Fitting a nanobody to the helical surface of LuxU

How does a binder cover a surface that is both oily and polar? Our site, on the phosphorelay protein LuxU from Vibrio vulnificus, lay across helices where leucines, isoleucines and aromatic rings were mixed with serines and acidic side chains. Burying hydrocarbon is generally favorable, but burying a polar group is costly unless something replaces the water it loses.

The target sequence was: MELLNQKKIASLTEEIGADNVPVLLEIFLSELESYLKVLCDATYSDKLVYLKDISHALKSSAASFGADALCHFAVEIDTRAKEGDALDETQDVVAMIDRLHQTQQAYLSWQANGF

The starting nanobody was: EVQLVESGGGLVQPGGSLRLSCAASGFNPDGVNYIGWVRRAPGKGEELVAYILLDFGITDYADSVKGRFTISADISKNTAYLQMNSLRVEDTAVYYCAKATMGWDGIEFHWGQGTLVTVSS

Computed backbone of the complex, before any changes:
């Protein structure tokens, strides 16, 4: 599962217009940064509830942006939460932090270099 | 058919306040809905000023406006508000409401017509 679906990212230019892609990408990157700030905050007390909430949102936003690996993980977490399966703060939150960070860095590299 | 109805701009002295509104239609209850403001000052590029993720109330701001501007939403009215306090001359710009909806069937992205904010003594 690749971090970024290059074909889907390229198709956004055709779908919504070249002038709109930078704005929409900036919004999405700000969403990812906001999630990282909360999940990394050692004083935040309800990280598992937060993880469930953002995974529901990421199913749609990551899919739309071609962040396939992040989308896949968000779907997995959302499904486990809906089925009542236990989530683990030391495993699932850390895994989401890693995936969010990897995805964010991939987009920033793509913006800078077109990779 | 998405319509963005913007209001609240105008002329104000430095240190004053304005409140922008953006009423949007076409929110997808099954998707992720964003409203934000982008501003364009004369001779400058675009700056994302603030956005709100409606479903979760998650917000973020440009560093240049943190502590002075507050974005909020009334989901029942499909309306976002940008409260702009302690305005400065450099805040002078056309402010565009931007709405994005990300769903299973794709992305919709729309701009408002723009609202002029002039901060001048």
């Amino acid at each position: 599962m690749e971090l970024l679906n290059q074909k889907k990212i390229a198709s956004l230019t055709e779908e919504i217009g070249a002038d709109n892609v930078p704005v929409l990408l900036e919004i999405f990157l700000s969403e990812l940064e906001s999630y990282l700030k909360v999940l990394c905050d050692a004083t935040y007390s309800d990280k598992l509830v937060y993880l469930k909430d953002i995974s529901h949102a990421l199913k749609s936003s990551a899919a739309s942006f071609g962040a396939d690996a992040l989308c896949h993980f968000a779907v997995e977490i959302d499904t486990r939460a809906k089925e009542g399966d236990a989530l683990d703060e030391t495993q699932d939150v850390v895994a989401m932090i890693d995936r969010l960070h990897q995805t964010q860095q991939a987009y920033l590299s793509w913006q800078a270099n077109g990779f | 058919e998405v319509q963005l109805v913007e209001s609240g701009g105008g002329l104000v002295q430095p240190g004053g306040s304005l409140r922008l509104s953006c009423a949007a239609s076409g929110f997808n209850p099954d998707g992720v809905n964003y409203i934000g403001w982008v501003r364009r000052a004369p001779g400058k590029g675009e700056e994302l000023v603030a956005y709100i993720l409606l479903d979760f109330g998650i917000t973020d701001y440009a560093d240049s406006v943190k502590g002075r501007f507050t974005i909020s939403a009334d989901i029942s009215k499909n309306t976002a508000y940008l409260q702009m306090n302690s305005l400065r001359v450099e805040d002078t710009a056309v402010y565009y409401c931007a709405k994005a909806t990300m769903g299973w069937d794709g992305i919709e992205f729309h701009w408002g017509q723009g609202t002029l904010v002039t901060v001048s003594s």

All structures and binding outcomes here were predicted by computer, and none was measured. Residues are numbered sequentially along each chain, with no antibody numbering scheme.

In the starting model, the binder's CDR3 loop covered target L12, I16, L24 and their neighbors. Binder Y34 in CDR1 and Y51 in CDR2 met the helix carrying target I27 and E31, and framework residues L48 and W111 also touched the target. In each trial, a script made one or more mutations in the best design so far, which I will call the template.

Trial 1. The first mutation was T to L at position 59, in CDR2, and the predicted effect was neutral. Threonine had only grazed target S34, and leucine did the same, so the added hydrocarbon probably had little to bury itself against. Some contacts shifted elsewhere, but the starting design remained the template.

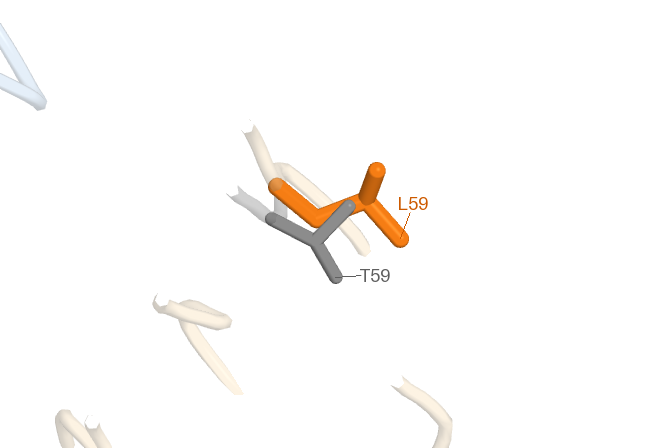
T to L at position 59, with the old side chain gray and the new one orange; target residues, blue in these close-ups, are too distant to appear here. Each close-up shows one of several predicted models, with close polar atoms joined by dashes; the description keeps to bonds found in a majority of the models.

Trial 2. Y to L at position 34, in CDR1, was computed to be strongly unfavorable. The tyrosine had rested against target I27 and E31 and formed a hydrogen bond with E31. Leucine has neither the ring nor the hydroxyl, which may explain the loss, although no reliable pose emerged for us to inspect. The tyrosine stayed.

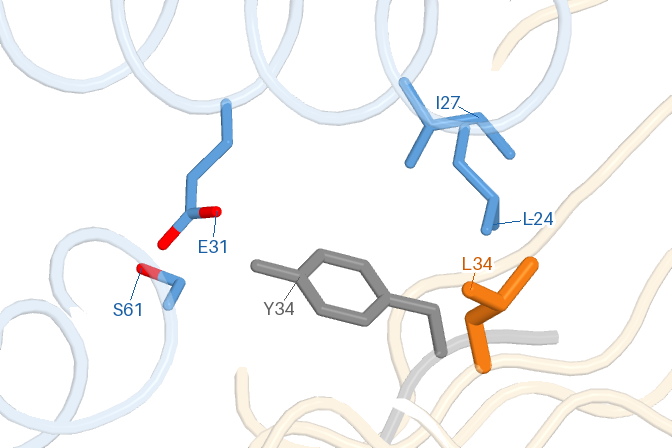
Y to L at position 34, shown with target L24, I27, E31 and S61.

Trial 3. Three mutations came together: F to L at position 56 in CDR2, and M to A at position 102 and I to V at position 107 in CDR3. The result was a better predicted binder. Where F56 had touched target D53 and A57, the leucine met Y35, D53 and I54. The methionine had lain against target L24, S61, S64 and F65, whereas alanine only skimmed that region. Valine kept the isoleucine's contacts with target L12, I16, L24 and S64. Smaller side chains may have let the loops settle more comfortably, but no single mutation could be credited. All three entered the template.

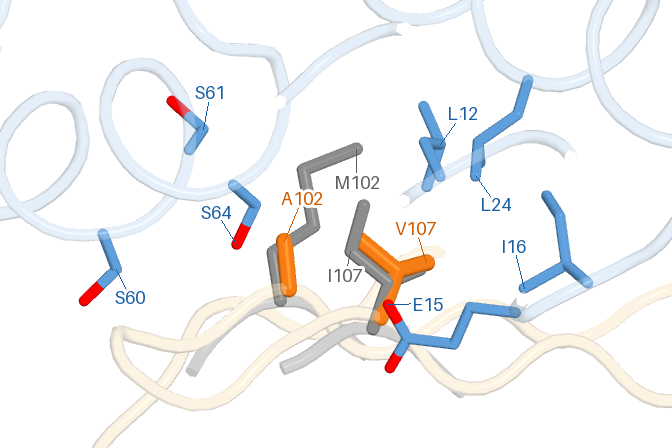
I to V at position 107 and M to A at position 102, with target residues including L12, I16, L24 and S64.

Trial 4. With Y to I at position 34, L to Y at position 56 and A to V at position 100, the design was predicted to bind far more weakly. It could not be placed on the target with confidence. Binder A100, in CDR3, had hardly reached target L24, while the other two residues had made firmer contacts. Losing the tyrosine's bond to target E31 was a plausible cause, given trial 2, but was not isolated here. The template stood.

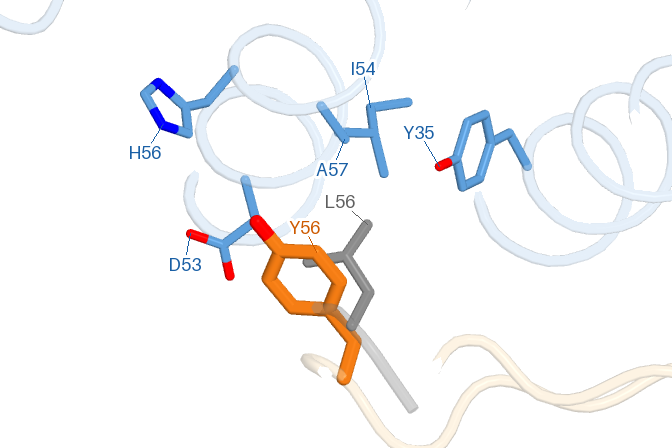
L to Y at position 56, with target Y35, D53, I54, H56 and A57.

Trial 5. V to N at position 32, L to S at position 56 and W to Y at position 104 were together expected to hurt. In CDR1, asparagine kept the valine's contact with target A57 and added hydrogen bonds to that residue's backbone and to S61. But serine gave up the leucine's packing against target Y35, D53 and I54, and in CDR3, position 104 traded contact with target V75 for a faint touch on K59. The new hydrogen bonds apparently did not repay the lost packing, and the mutations were dropped.

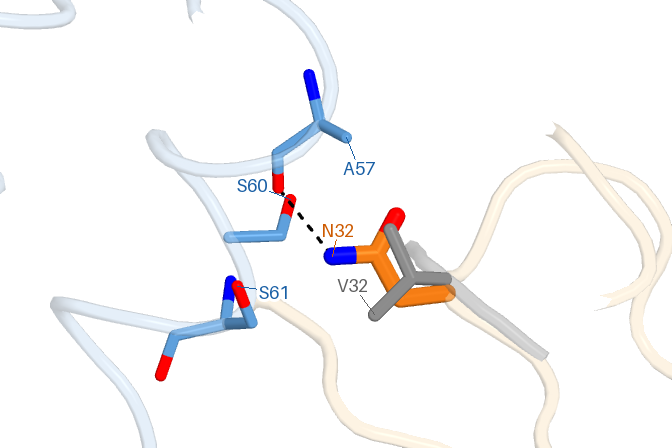
V to N at position 32, with target A57, S60 and S61.

Trial 6. For A to P at position 102, the predicted effect was strongly negative. Alanine had sat lightly over target S60, S61, S64 and F65, and the proline variant had no dependable pose. Proline restricts the backbone and removes its amide hydrogen, so it may have disturbed CDR3 in this sequence. Alanine was retained.

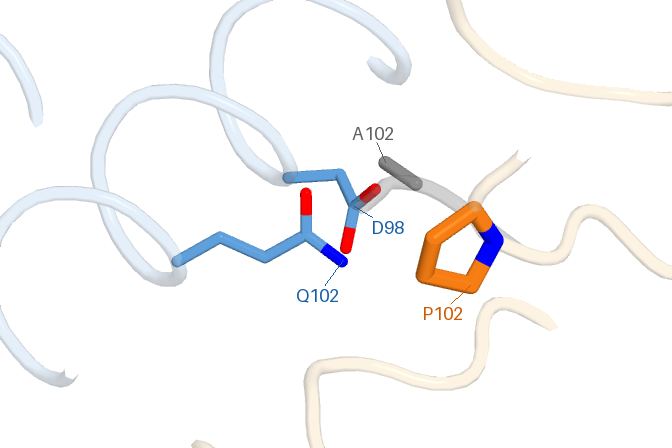
A to P at position 102, with the old binder overlaid on the new pose and target D98 and Q102 drawn.

Trial 7. Combining V to I at position 32, Y to I at position 34 and V to I at position 107 gave a far poorer predicted binder. The first valine had touched target A57, and the second the patch around target L12, I16 and L24. Each grew by just one carbon, so suspicion fell mainly on the loss of binder Y34, though the placement was too uncertain to confirm it. Nothing was carried forward.

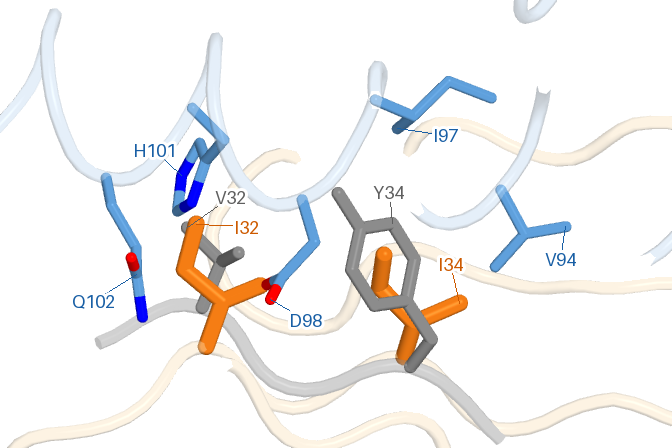
Y to I at position 34 and V to I at position 32, with the old binder overlaid on the new pose near target V94, I97, D98, H101 and Q102.

Trial 8. L to Y at position 53, in CDR2, was expected to hurt badly. Leucine had leaned on target E31, the same glutamate that accepted a hydrogen bond from binder Y34. A bulky ring might have crowded that arrangement, but the model offered no trustworthy geometry. The template kept leucine.

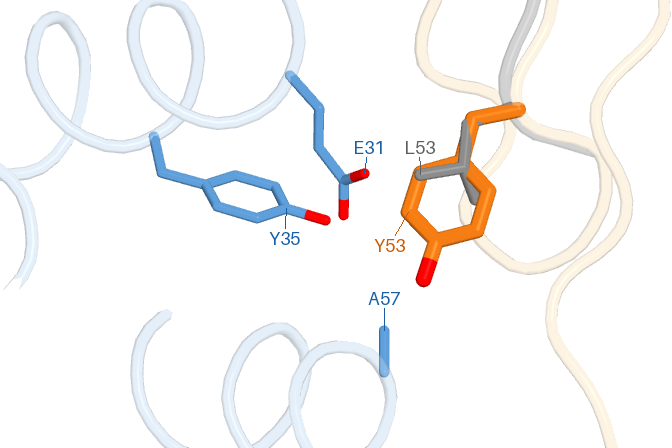
L to Y at position 53, with target E31, Y35 and A57.

Trial 9. A to W at position 102 was computed to be unfavorable, though with some doubt. Tryptophan pressed against target L24, S60, S61 and S64, making fuller contact than alanine had. Meanwhile, binder Y34 lost its packing against target E31, and binder Y51 lost its contact with target I27 and a hydrogen bond to S30. Filling one space seemed to loosen the fit elsewhere, and the template was unchanged.

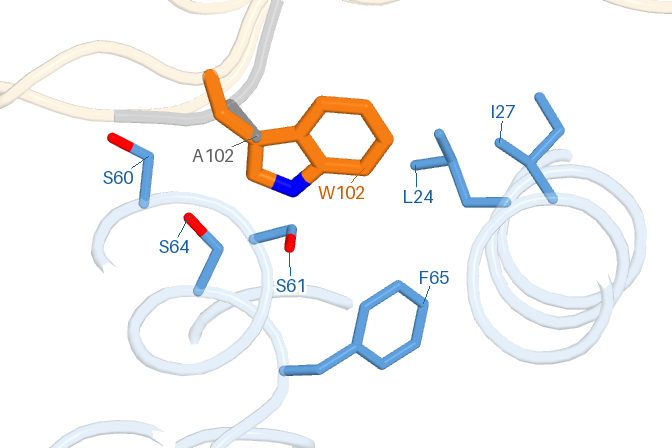
A to W at position 102, with target L24, I27, S60, S61, S64 and F65.

Trial 10. Next came L to I at position 54, A to P at position 102 and W to Y at position 104, and their predicted effect was negative. Position 54, in CDR2, made no lasting contact before or after. Proline now met target S61, and position 104 moved from target V75 to A63, but packing was lost at target E31, D53 and S64. The setback was milder than with proline alone, suggesting that its companions partly accommodated it. None was kept.

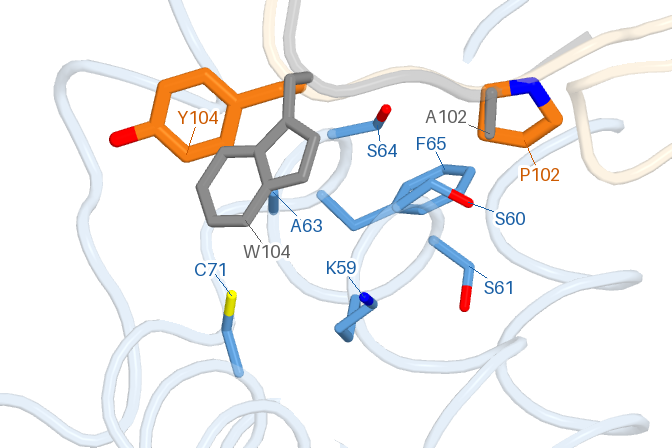
A to P at position 102 and W to Y at position 104, with target residues including K59, S61, A63 and S64.

Trial 11. V to L at position 32 left predicted binding about the same. Leucine extended the valine's contact with target A57 to S60 and S61, while binder L56 lost target D53 and I54, and binder Y34 lost its packing against target E31. Gains and losses may have canceled, and valine stayed.

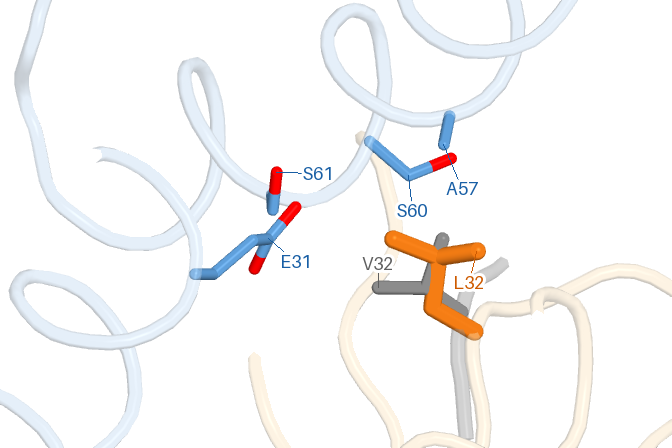
V to L at position 32, with target E31, A57, S60 and S61.

Trial 12. With E to S at position 108, in CDR3, the design was predicted to bind more tightly. Glutamate had made no stable contact, serine only brushed target I16, and binder V32 gained contact with target S60. Those small changes hardly explained the result. One possibility was that removing a negative charge eased repulsion from an acidic target. Serine joined the template.

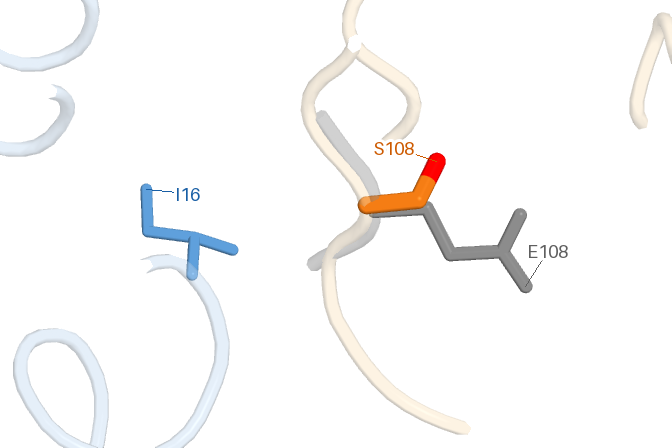
E to S at position 108, with target I16.

Trial 13. V to W at position 32 made a poorer predicted binder. Valine had sat against target A57, S60 and S61, whereas tryptophan reached L24, I27, S61 and F65 and hydrogen-bonded to E31. At the same time, binder Y34 lost both its hydrogen bond and its packing with that glutamate. The large ring appeared to win its contacts by displacing a valuable neighbor, and it was not adopted.

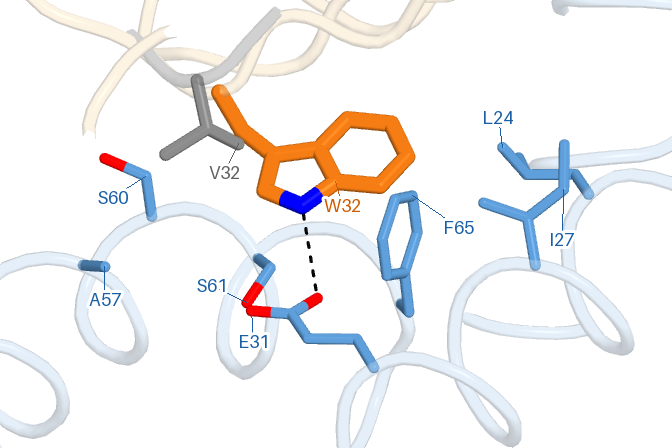
V to W at position 32, with target residues including L24, I27, E31 and F65.

Trial 14. L to Y at position 53 was tried on the updated template and was computed to be strongly unfavorable. This time there was a pose to examine. Leucine had touched only target E31, while tyrosine contacted both I27 and E31 and hydrogen-bonded to their backbones. However, binder V32 came away from target A57, S60 and S61. As in trial 8, the ring was probably too large for the existing fit, and leucine remained.

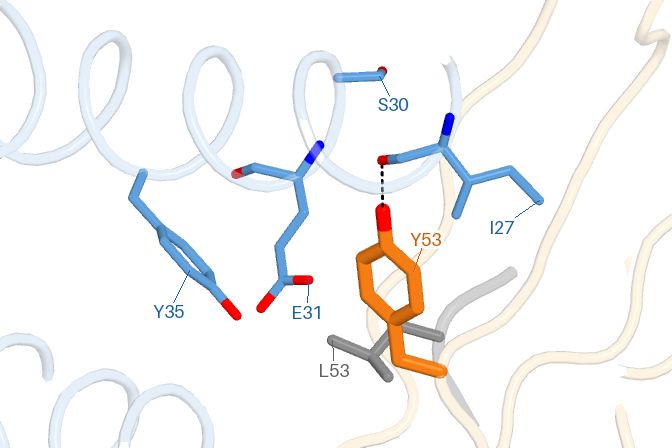
L to Y at position 53, with target I27, S30, E31 and Y35.

Trial 15. Y to N at position 51, A to F at position 100 and V to K at position 107 were expected to hurt severely. No convincing complex was found. The tyrosine had packed against target I27 and S30 and hydrogen-bonded to S30 and the backbone of E31. Besides removing it, the trial added bulk near target L24 and put a charge where valine had met target L12 and I16. Any of these could have done harm, and all were discarded.

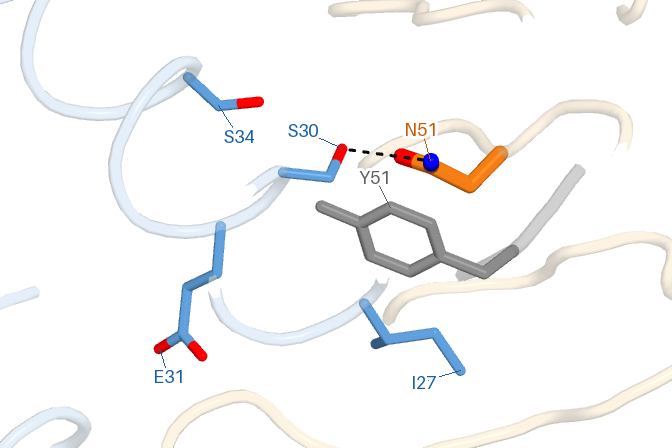
Y to N at position 51, with target I27, S30, E31 and S34.

Trial 16. After L to I at position 53, L to Y at position 56 and V to I at position 107, the design was predicted to bind much more weakly. Position 53 still touched target E31, and position 107 exchanged target I16 for L24 and F65. Position 56 kept target A57 but lost Y35, D53 and I54, and CDR1 also shed contacts. Losing the leucine's packing at position 56 was a reasonable explanation, though the three effects could not be separated. The template held.

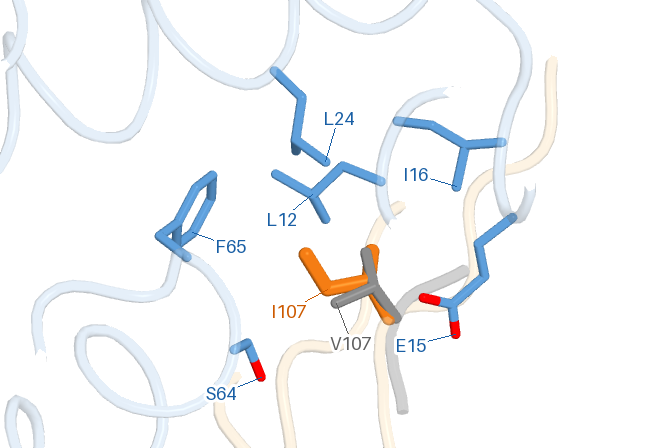
V to I at position 107, with target L12, E15, I16, L24, S64 and F65.

Trial 17. For F to I at position 109, in CDR3, the predicted effect was slightly positive. Phenylalanine had touched target I16, N20, V23 and L24, and isoleucine kept only N20 and L24. Some packing disappeared elsewhere too, so the contacts did not account for the small gain. Isoleucine was carried into the template.

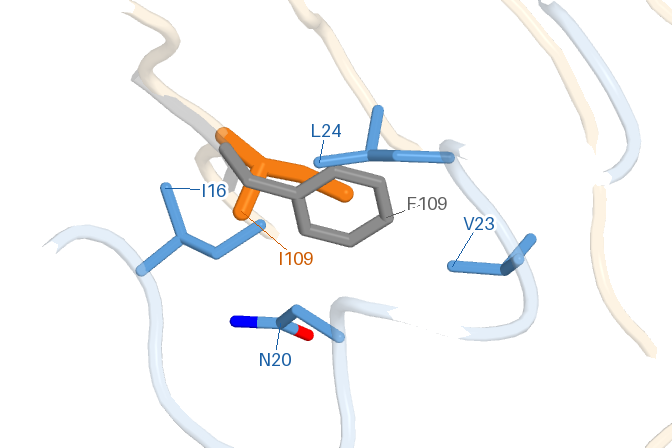
F to I at position 109, with target I16, N20, V23 and L24.

Trial 18. Y to H at position 34 produced a far poorer predicted binder. Tyrosine had still been lying against target I27 and bonding to E31, and the histidine variant had no reliable pose. Histidine is aromatic and can donate a hydrogen bond, but it is shorter. Taken with the leucine and isoleucine variants, this suggested that the position needed tyrosine's combination of ring, donor and reach. The template kept it.

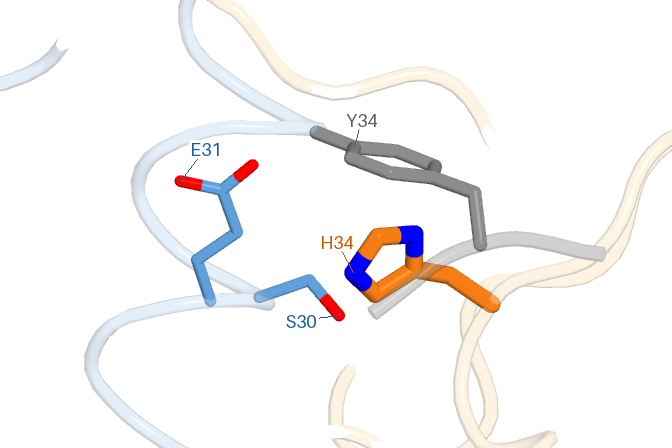
Y to H at position 34, with the old binder overlaid on the new pose and target S30 and E31 drawn.

The best design overall came from trial 17. It carried F to L at position 56, M to A at position 102, I to V at position 107, E to S at position 108 and F to I at position 109. It was a far better predicted binder than the start, with an interface modelled at moderate confidence.

Its sequence was: EVQLVESGGGLVQPGGSLRLSCAASGFNPDGVNYIGWVRRAPGKGEELVAYILLDLGITDYADSVKGRFTISADISKNTAYLQMNSLRVEDTAVYYCAKATAGWDGVSIHWGQGTLVTVSS

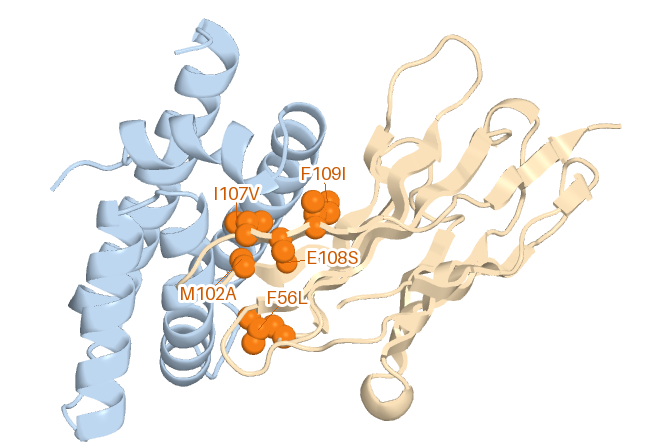
The final complex, with the target pale blue, the binder pale orange and the side chains that differ from the start as orange spheres.

So what did this target want from a binder? Most clearly, the predictions favored tyrosine at binder position 34, covering target I27 while satisfying E31. Beside it, binder Y51 and D60 hydrogen-bonded to target S30. Binder L48 and W111 covered target V23, and the backbones of binder G103 and G106 bonded to target S64, although none of these supporting residues was tested alone.

Around those contacts, the predictions favored modest aliphatic side chains: valine or leucine at binder position 32, leucine at 53 and, by a slight margin, isoleucine at 109. Leucine at 56, alanine at 102 and valine at 107 were favored as a group, and serine was preferred to glutamate at 108.

The predictions argued against replacing binder Y34, against tryptophan at 32 or tyrosine at 53, and against proline and probably tryptophan at 102. On this surface, a larger side chain often gained contacts of its own while its neighbors lost theirs, so each mutation had to be judged across the whole interface.